Researcher: The target is a DUF2508 family protein from unclassified Lachnospiraceae, possibly just one domain of it.

Target sequence: MIFSSRGKKEQALPCFQNDVRAELTELKQRMNEAYARLDYTTDPMLIDSCIYEINATSLRYEYLLGQLKKL

Starting nanobody, numbered sequentially along the chain: QVQLQESGGGLVQAGGSLRLSCAASGTDFSRSRVGWYRQAPGKEREFVATIFNTVLIKYADSVKGRFTISRDNAKNTVYLQMNSLKPEDTAVYYCAVKERPSLTRGDEYDYWGQGTQVTVSS

Backbone model:
Amino acid sequence: MIFSSRGKKEQALPCFQNDVRAELTELKQRMNEAYARLDYTTDPMLIDSCIYEINATSLRYEYLLGQLKKL
Amino acid sequence: QVQLQESGGGLVQAGGSLRLSCAASGTDFSRSRVGWYRQAPGKEREFVATIFNTVLIKYADSVKGRFTISRDNAKNTVYLQMNSLKPEDTAVYYCAVKERPSLTRGDEYDYWGQGTQVTVSS
Repeated sequence: MIFSSRGKKEQALPCFQNDVRAELTELKQRMNEAYARLDYTTDPMLIDSCIYEINATSLRYEYLLGQLKKL
Repeated sequence: QVQLQESGGGLVQAGGSLRLSCAASGTDFSRSRVGWYRQAPGKEREFVATIFNTVLIKYADSVKGRFTISRDNAKNTVYLQMNSLKPEDTAVYYCAVKERPSLTRGDEYDYWGQGTQVTVSS
């Protein structure tokens, strides 16, 4: 049960921002790695899988970036 | 068969803006890397911008902050918004597409448009 939101929010805000920035960095690296894999991917199902992965990570990246800018 | 049609070029005074369009048929831009290149008379063709999706975007240093690349998947069209234009931006601008980046090595593109002239007067 959570009662003291001000103390937790103030104490958690810097950690939350750093966690989001770290995830943004990881998502960008994952996108770049999947994008590079397309250069060597020839199977149609694996090409589709790779494109879905790139677009899914890009959407999460945009979502988190938007959350960070609101802070 | 892939066809790329550039439009939106013209004459503009320095400090002005233009928006270039590249409409495609025979390929799906939502699954492709699309780039803008430019060539001034007597110079090599140079990179301007490239897009794969809303996050995977790159710009040449000389245009960063002034140009914006974007894509409208419903229209199968890529745009280049050019702001704060300078005489040095005068060139023929080409659209290029790399279908499924695995079809060609590195930054090679599969198809090129005919180009659209941009002239920036001082």

Modeller: Every structure and binding outcome here is a computed prediction, with no measurement behind it.

Researcher: What happens to binding when the nanobody carries arginine 100 to phenylalanine and proline 101 to tyrosine, in CDR3?

Modeller: It probably stays level. Arg100 only grazes target Ile47, and Pro101 has no steady partner. Phe100 rests against target Tyr35 and Leu38, while Tyr101 meets Ile47 and hydrogen-bonds to Asp48. The extra contacts bring no clear gain, so the starting design remains the template.

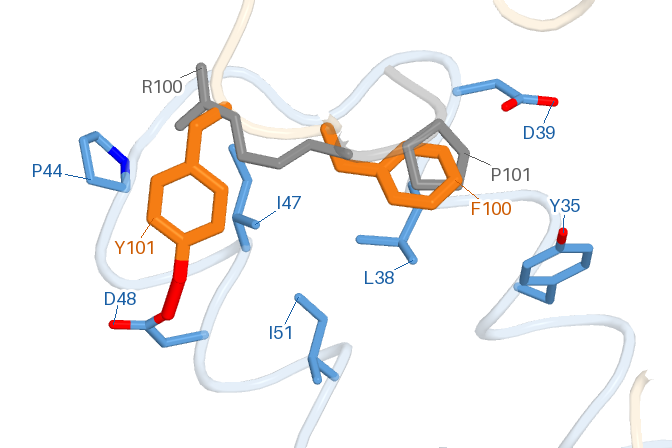
Arginine 100 to phenylalanine and proline 101 to tyrosine, old side chains gray and new orange, with target Tyr35, Leu38, Ile47 and Asp48 in blue. Each close-up shows one of several predicted models, with close polar atoms joined by dashes; the discussion ignores those that don't recur across predictions.

Researcher: Does a mutant with phenylalanine 52 to leucine and proline 101 to tryptophan hold the target more tightly?

Modeller: Seemingly not; its predicted grip loosens greatly, and no reliable binding position emerges. Phe52, in CDR2, normally covers target Tyr35, Leu38 and Ile54. Leucine may fill that hydrophobic patch poorly, but Trp101 could also be responsible.

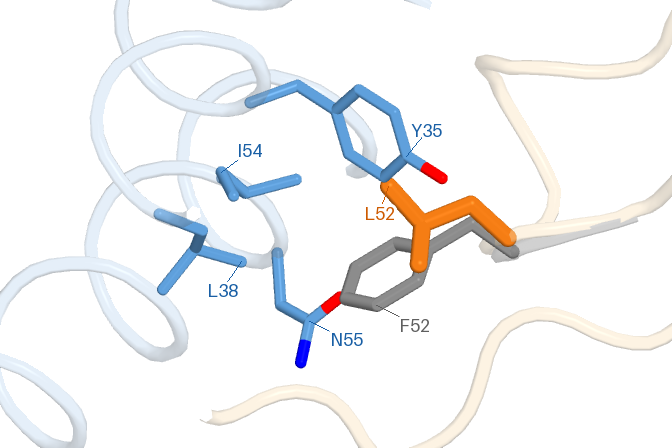
Phenylalanine 52 to leucine, laid onto the template's pose, with target Tyr35, Leu38 and Ile54.

Researcher: Sum up arginine 31 to isoleucine with phenylalanine 52 to isoleucine.

Modeller: Decline, predicted to be steep, with no convincing complex. Arg31, in CDR1, forms a salt bridge with target Asp48 and lies against Ile51. This mutant removes both that charge and the Phe52 ring, so their effects can't be separated.

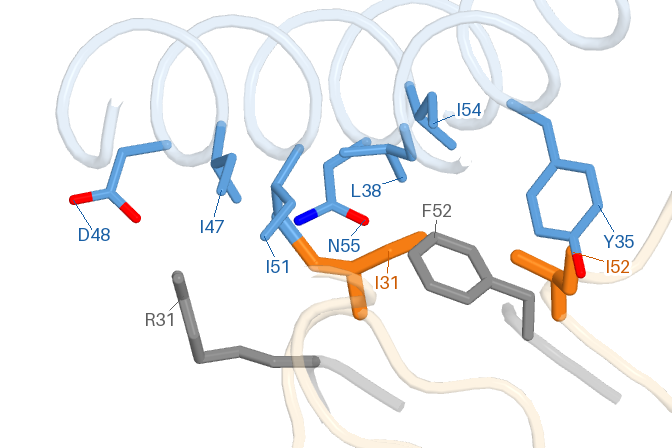
Arginine 31 and phenylalanine 52 to isoleucine, with target Tyr35, Leu38, Asp48 and Ile51.

Researcher: Should I expect serine 102 to aspartate to leave binding intact, or change it?

Modeller: Expect it to change, much for the worse; the mutant has no dependable placement. Ser102, in CDR3, just brushes target Asp39. Putting another negative charge there plausibly causes repulsion.

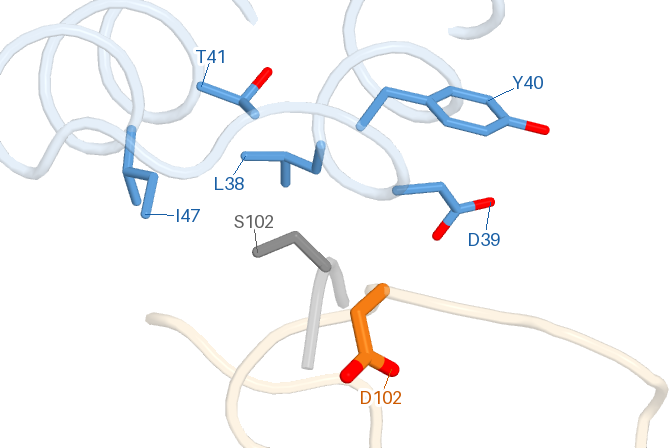
Serine 102 to aspartate, laid onto the template's pose, with target Asp39 and Tyr40.

Researcher: Tell me plainly whether arginine 100 to leucine helps or harms.

Modeller: It is predicted to help. Where arginine hardly reaches target Ile47, leucine nestles against Leu38, Ile47 and Ile51, a greasy surface that likely prefers an uncharged partner. Binder Pro101 also picks up target Thr42, and binder Arg33 trades its hydrogen bond with target Tyr35 for packing. This mutant becomes the template.

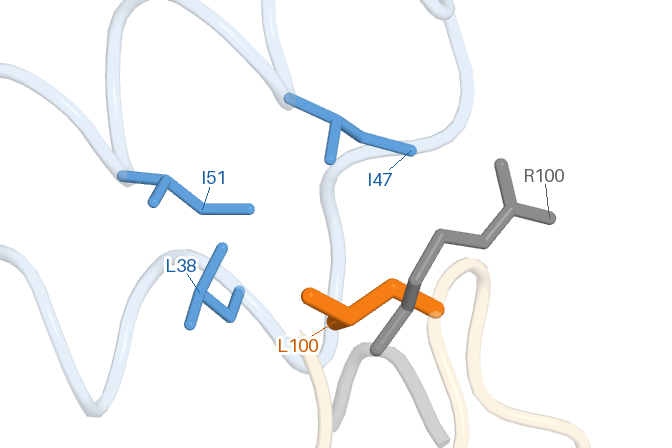
Arginine 100 to leucine, with target Leu38, Ile47 and Ile51.

Researcher: Would you tag valine 55 to isoleucine as better, worse or a tie?

Modeller: Worse, by prediction. Val55, in CDR2, sits among target Met31, Ser58, Tyr61 and Glu62. Isoleucine keeps these and adds Lys28, while binder Pro101 leaves target Thr42. The contacts don't clearly explain the drop, though valine may already fill the space.

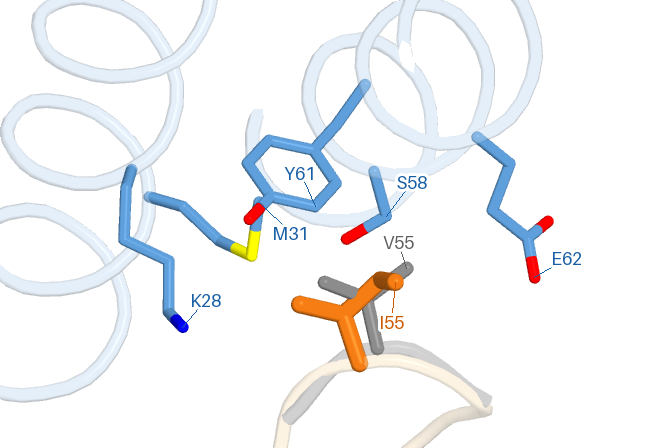
Valine 55 to isoleucine, with target Lys28, Met31, Ser58, Tyr61 and Glu62.

Researcher: What happens to binding with leucine 56 to tryptophan?

Modeller: It probably deteriorates. Both side chains lie against target Met31 and Tyr35, and tryptophan adds a hydrogen bond to Asn32. However, binder Arg33 loses the salt bridge it makes with target Asp39 in the template, and binder Pro101 leaves target Thr42. The larger ring may unsettle contacts beyond CDR2.

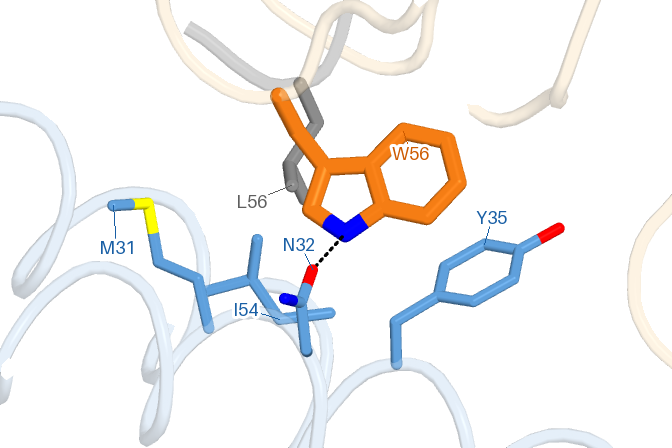
Leucine 56 to tryptophan, with target Met31, Asn32 and Tyr35.

Researcher: Does phenylalanine 52 to arginine with asparagine 53 to tyrosine tighten the hold?

Modeller: Seemingly not; the modelled hold is far looser, with no trustworthy arrangement. Arginine brings charge to the hydrophobic patch under Phe52. Tyrosine replaces a small amide that hydrogen-bonds to target Asn55 and Ser58. Either could be costly.

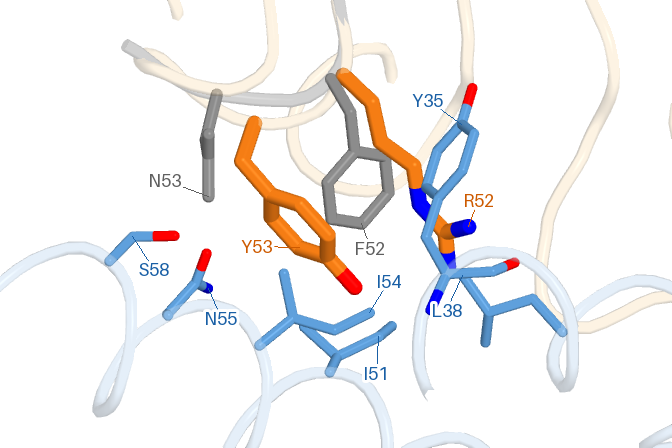
Phenylalanine 52 to arginine and asparagine 53 to tyrosine, laid onto the template's pose, with target Leu38, Ile54, Asn55 and Ser58.

Researcher: Give me a verdict on phenylalanine 52 to tryptophan with leucine 56 to methionine.

Modeller: Decline, and a large one in the prediction. Met56 keeps leucine's partners, target Met31 and Tyr35. Trp52 retains target Tyr35 and Leu38 but misses Ile54. Binder Arg33, Asn53 and Pro101 also lose their links to target Asp39, Asn55 and Thr42, respectively. The bigger ring may fit badly, though it isn't tested alone.

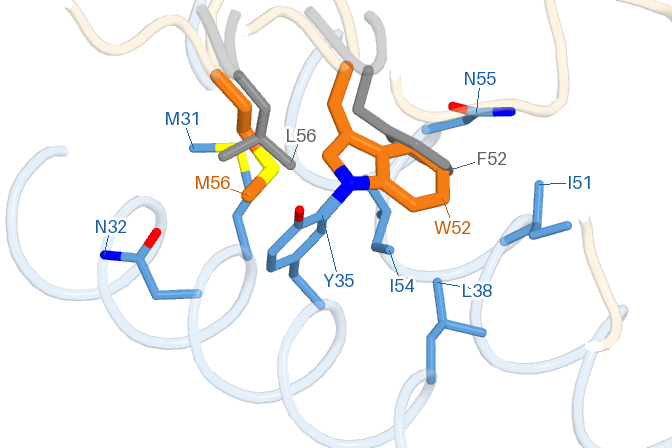
Phenylalanine 52 to tryptophan and leucine 56 to methionine, with target Met31, Tyr35, Leu38 and Ile54.

Researcher: Would arginine 31 to isoleucine, by itself, leave binding intact?

Modeller: No, it is expected to change it sharply for the worse, leaving no credible binding position. Isoleucine might suit target Ile51, but it cannot replace the salt bridge to Asp48. That suggests the charge pair anchors CDR1.

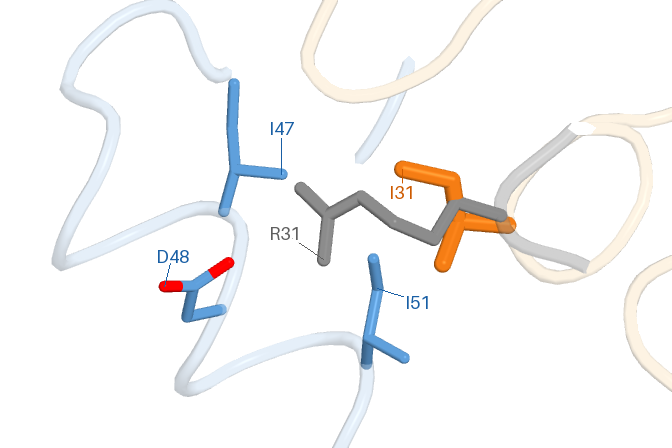
Arginine 31 to isoleucine, laid onto the template's pose, with target Asp48 and Ile51.

Researcher: Does arginine 33 to lysine with asparagine 53 to tyrosine help or harm?

Modeller: It harms predicted binding severely, and the placement becomes uncertain. Arg33, in CDR1, touches target Tyr35 and pairs with Asp39; lysine keeps the charge with less reach. Tyr53 again replaces the amide bonded to target Asn55 and Ser58. The blame can't be divided.

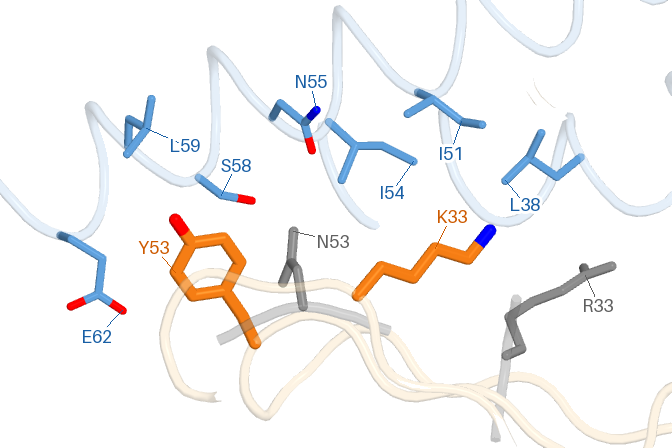
Arginine 33 to lysine and asparagine 53 to tyrosine, with target Leu38, Asn55 and Ser58.

Researcher: Better, worse or tie for leucine 100 to tryptophan with glycine 106 to proline?

Modeller: Better, as modelled, and both mutations join the template. Trp100 covers the same target Leu38, Ile47 and Ile51 with a broader surface. Pro106 loses glycine's backbone hydrogen bond to target Asp39 and has no steady partner, but may stiffen CDR3. Elsewhere, binder Ser30 gains a backbone bond to target Asn55 as binder Asn53 loses its own, and several packing contacts shift. Neither mutation can take sole credit.

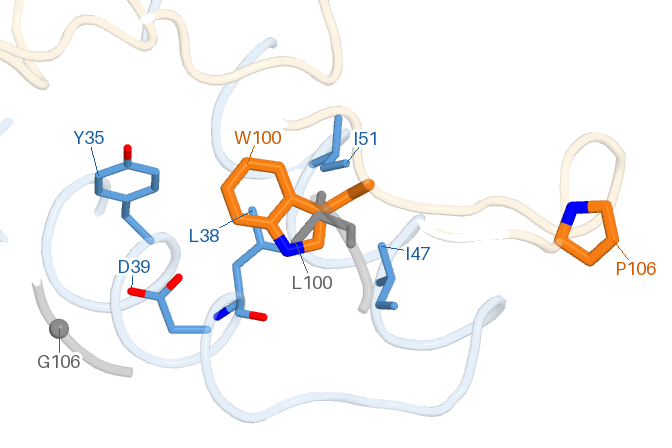
Leucine 100 to tryptophan and glycine 106 to proline, with target Leu38, Asp39, Ile47 and Ile51.

Researcher: What happens with lysine 98 to arginine and leucine 103 to glycine, both in CDR3?

Modeller: Binding probably improves. Lys98 has no stable contact, whereas Arg98 forms a salt bridge with target Asp39, taking over from binder Arg33. Gly103 gives up leucine's packing against target Pro44 and Met45. Binder Phe52 gains target Ile51, and binder Asn53 bonds to both target Asn55 and Ser58. The new bridge is a plausible cause, but isn't isolated. The template takes both mutations.

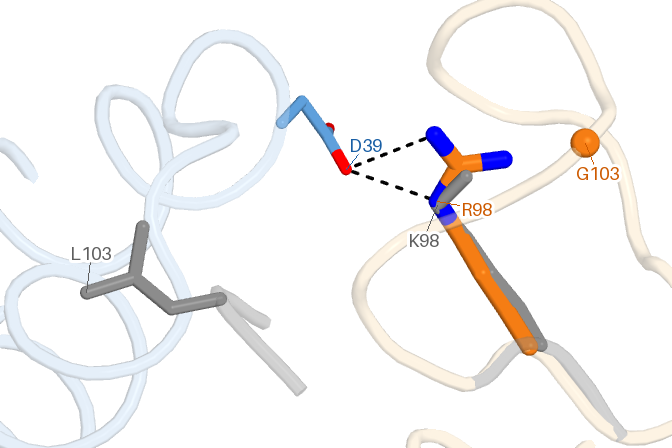
Lysine 98 to arginine and leucine 103 to glycine, the old binder laid onto the new pose, with target Asp39.

Researcher: Does asparagine 53 to leucine grip more tightly?

Modeller: Seemingly not; the predicted grip weakens greatly. Leucine touches target Ile54 and Asn55 but cannot make asparagine's hydrogen bonds to Asn55 and Ser58. Binder Phe52 also loses target Ile51 and Ile54, and binder Leu56 loses target Met31, suggesting that the amide helps seat CDR2.

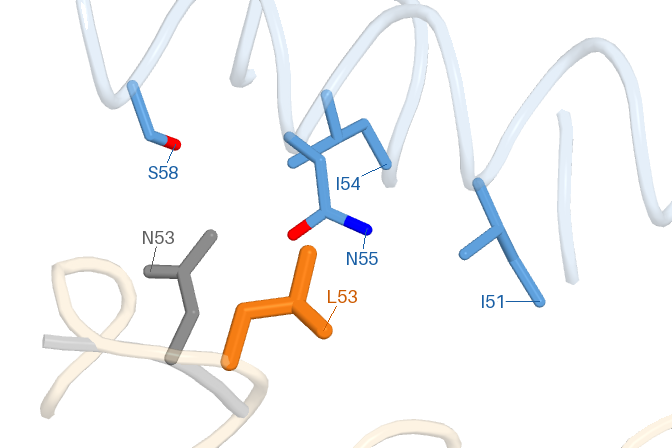
Asparagine 53 to leucine, with target Ile51, Ile54, Asn55 and Ser58.

Researcher: And asparagine 53 to valine?

Modeller: Decline, again computed to be large. Valine lies against target Ile54 and Ser58 without either hydrogen bond. Binder Ser30 bonds to target Asn55 instead, but binder Phe52 and Trp100 lose target Ile51 and Ile47, respectively. Since a smaller hydrophobe also fares badly, polarity likely matters here.

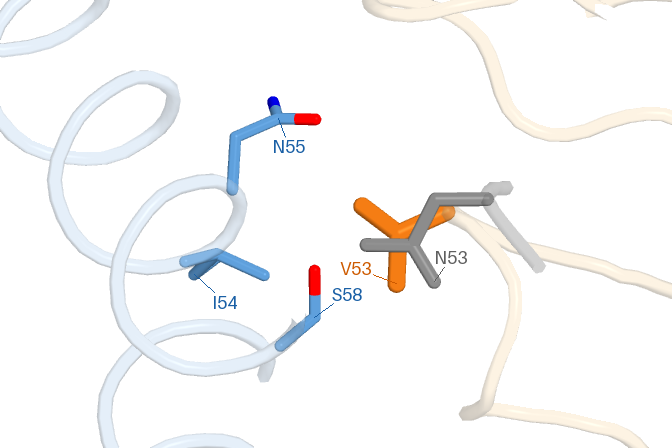
Asparagine 53 to valine, with target Ile54, Asn55 and Ser58.

Researcher: Should arginine 33 to lysine with phenylalanine 52 to tryptophan preserve binding or change it?

Modeller: Change it, much for the worse, according to the prediction. Position 33 has only glancing contacts with either residue. Trp52 keeps all of phenylalanine's partners and adds a hydrogen bond to target Asn55, but the nanobody shifts. Despite some new packing, binder Arg31 loses target Asp48 and Ile51, and binder Asn53 loses target Asn55. Those losses probably outweigh the gains.

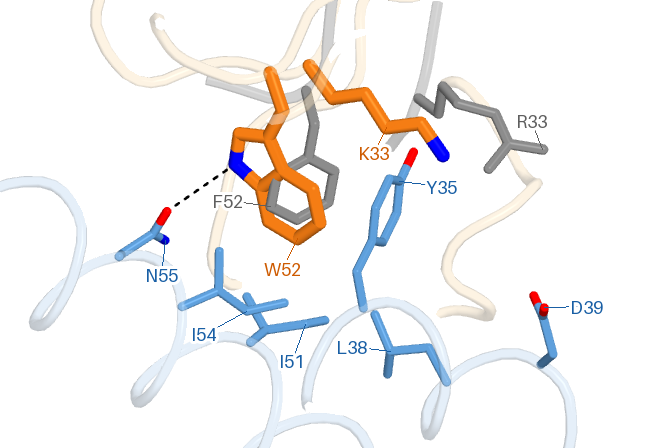
Arginine 33 to lysine and phenylalanine 52 to tryptophan, with target Tyr35, Leu38, Asp39 and Asn55.

Researcher: Does phenylalanine 52 to isoleucine with valine 55 to tryptophan help or harm?

Modeller: It is expected to harm badly, and no well-defined complex appears. Isoleucine removes the ring spanning target Tyr35, Leu38, Ile51 and Ile54. Tryptophan may also crowd valine's site by target Met31 and Tyr61, where even isoleucine is unfavorable.

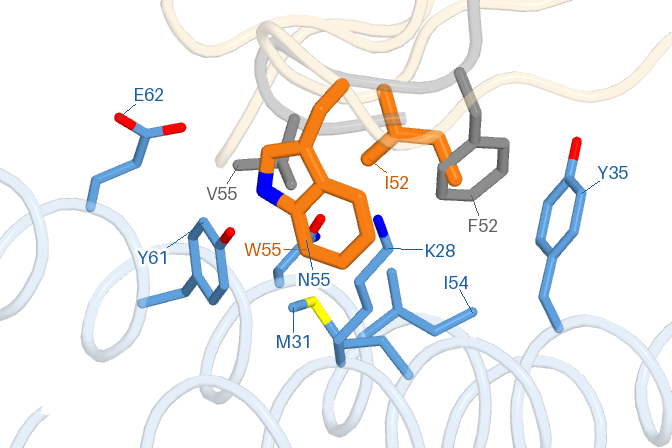
Phenylalanine 52 to isoleucine and valine 55 to tryptophan, with target Met31, Tyr35, Ile54 and Tyr61.

Researcher: How would you tag arginine 31 to phenylalanine with phenylalanine 52 to isoleucine?

Modeller: Far worse in the modelling, without a reliable placement. A ring at 31 cannot pair with target Asp48 as arginine does, and Ile52 offers less surface to the patch around target Tyr35. Both may contribute.

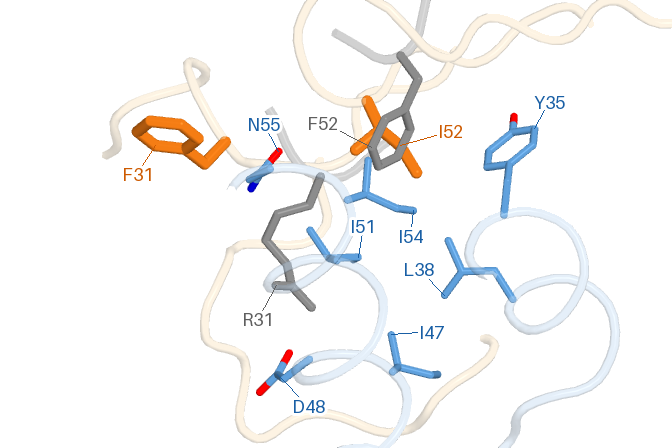
Arginine 31 to phenylalanine and phenylalanine 52 to isoleucine, with target Tyr35, Asp48, Ile51 and Ile54.

Researcher: What happens with arginine 31 to isoleucine and tryptophan 100 to phenylalanine?

Modeller: Binding probably deteriorates a great deal. Ile31 loses target Asp48 and Ile51 and finds no lasting replacement. In this template Trp100 touches target Leu38 and Ile47 and hydrogen-bonds to Asp39; Phe100 instead meets Ile51 and Tyr52. Ile31 alone is very damaging in an earlier template, so phenylalanine's share is unclear.

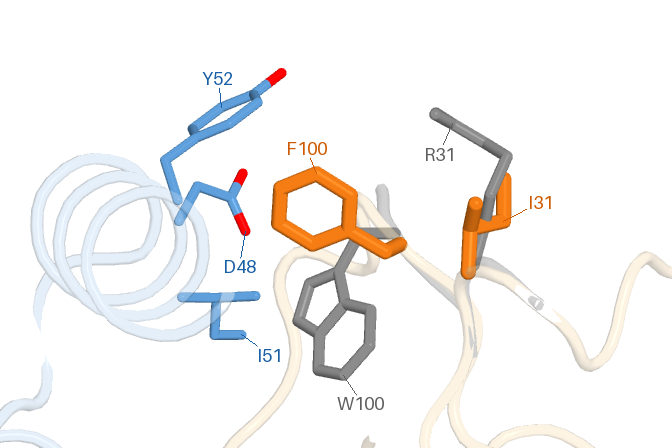
Arginine 31 to isoleucine and tryptophan 100 to phenylalanine, the old binder laid onto the new pose, with target Asp48, Ile51 and Tyr52.

Researcher: Which design comes out best overall?

Modeller: The template carrying lysine 98 to arginine, arginine 100 to tryptophan, leucine 103 to glycine and glycine 106 to proline. It is predicted to bind far better than the start, with a confidently modelled interface.

Its sequence: QVQLQESGGGLVQAGGSLRLSCAASGTDFSRSRVGWYRQAPGKEREFVATIFNTVLIKYADSVKGRFTISRDNAKNTVYLQMNSLKPEDTAVYYCAVREWPSGTRPDEYDYWGQGTQVTVSS

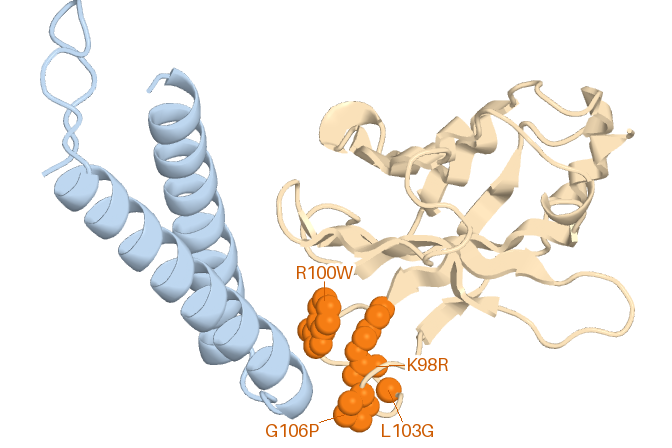
The final complex, target pale blue and binder pale orange, with side chains that differ from the start as orange spheres.

Researcher: What does this target want from a binder?

Modeller: The predictions favor hydrophobic cover for its helical face, held by specific polar contacts. Binder Arg31 supplies a positive charge for target Asp48, and binder Asn53 a small amide for target Asn55 and Ser58. Binder Phe52 spans target Tyr35, Leu38, Ile51 and Ile54; every mutant replacing it fares much worse, though always with a second mutation. Binder Val55 and Leu56 are best left their present size, beside Thr54, which hydrogen-bonds to target Glu62.

The predicted gains all come from CDR3. Position 100 favors leucine or tryptophan against target Leu38 and Ile47, and Arg98 pairs with target Asp39. Gly103 and Pro106, which ends up against target Asp39 and Tyr40, belong to improved mutants without being tested separately.

The predictions argue against hydrophobic replacements at binder positions 31 and 53, extra bulk at 55 and 56, and aspartate at 102 beside target Asp39, which already has binder Asp107 nearby. An added contact is no reason to expect tighter binding if established ones are lost.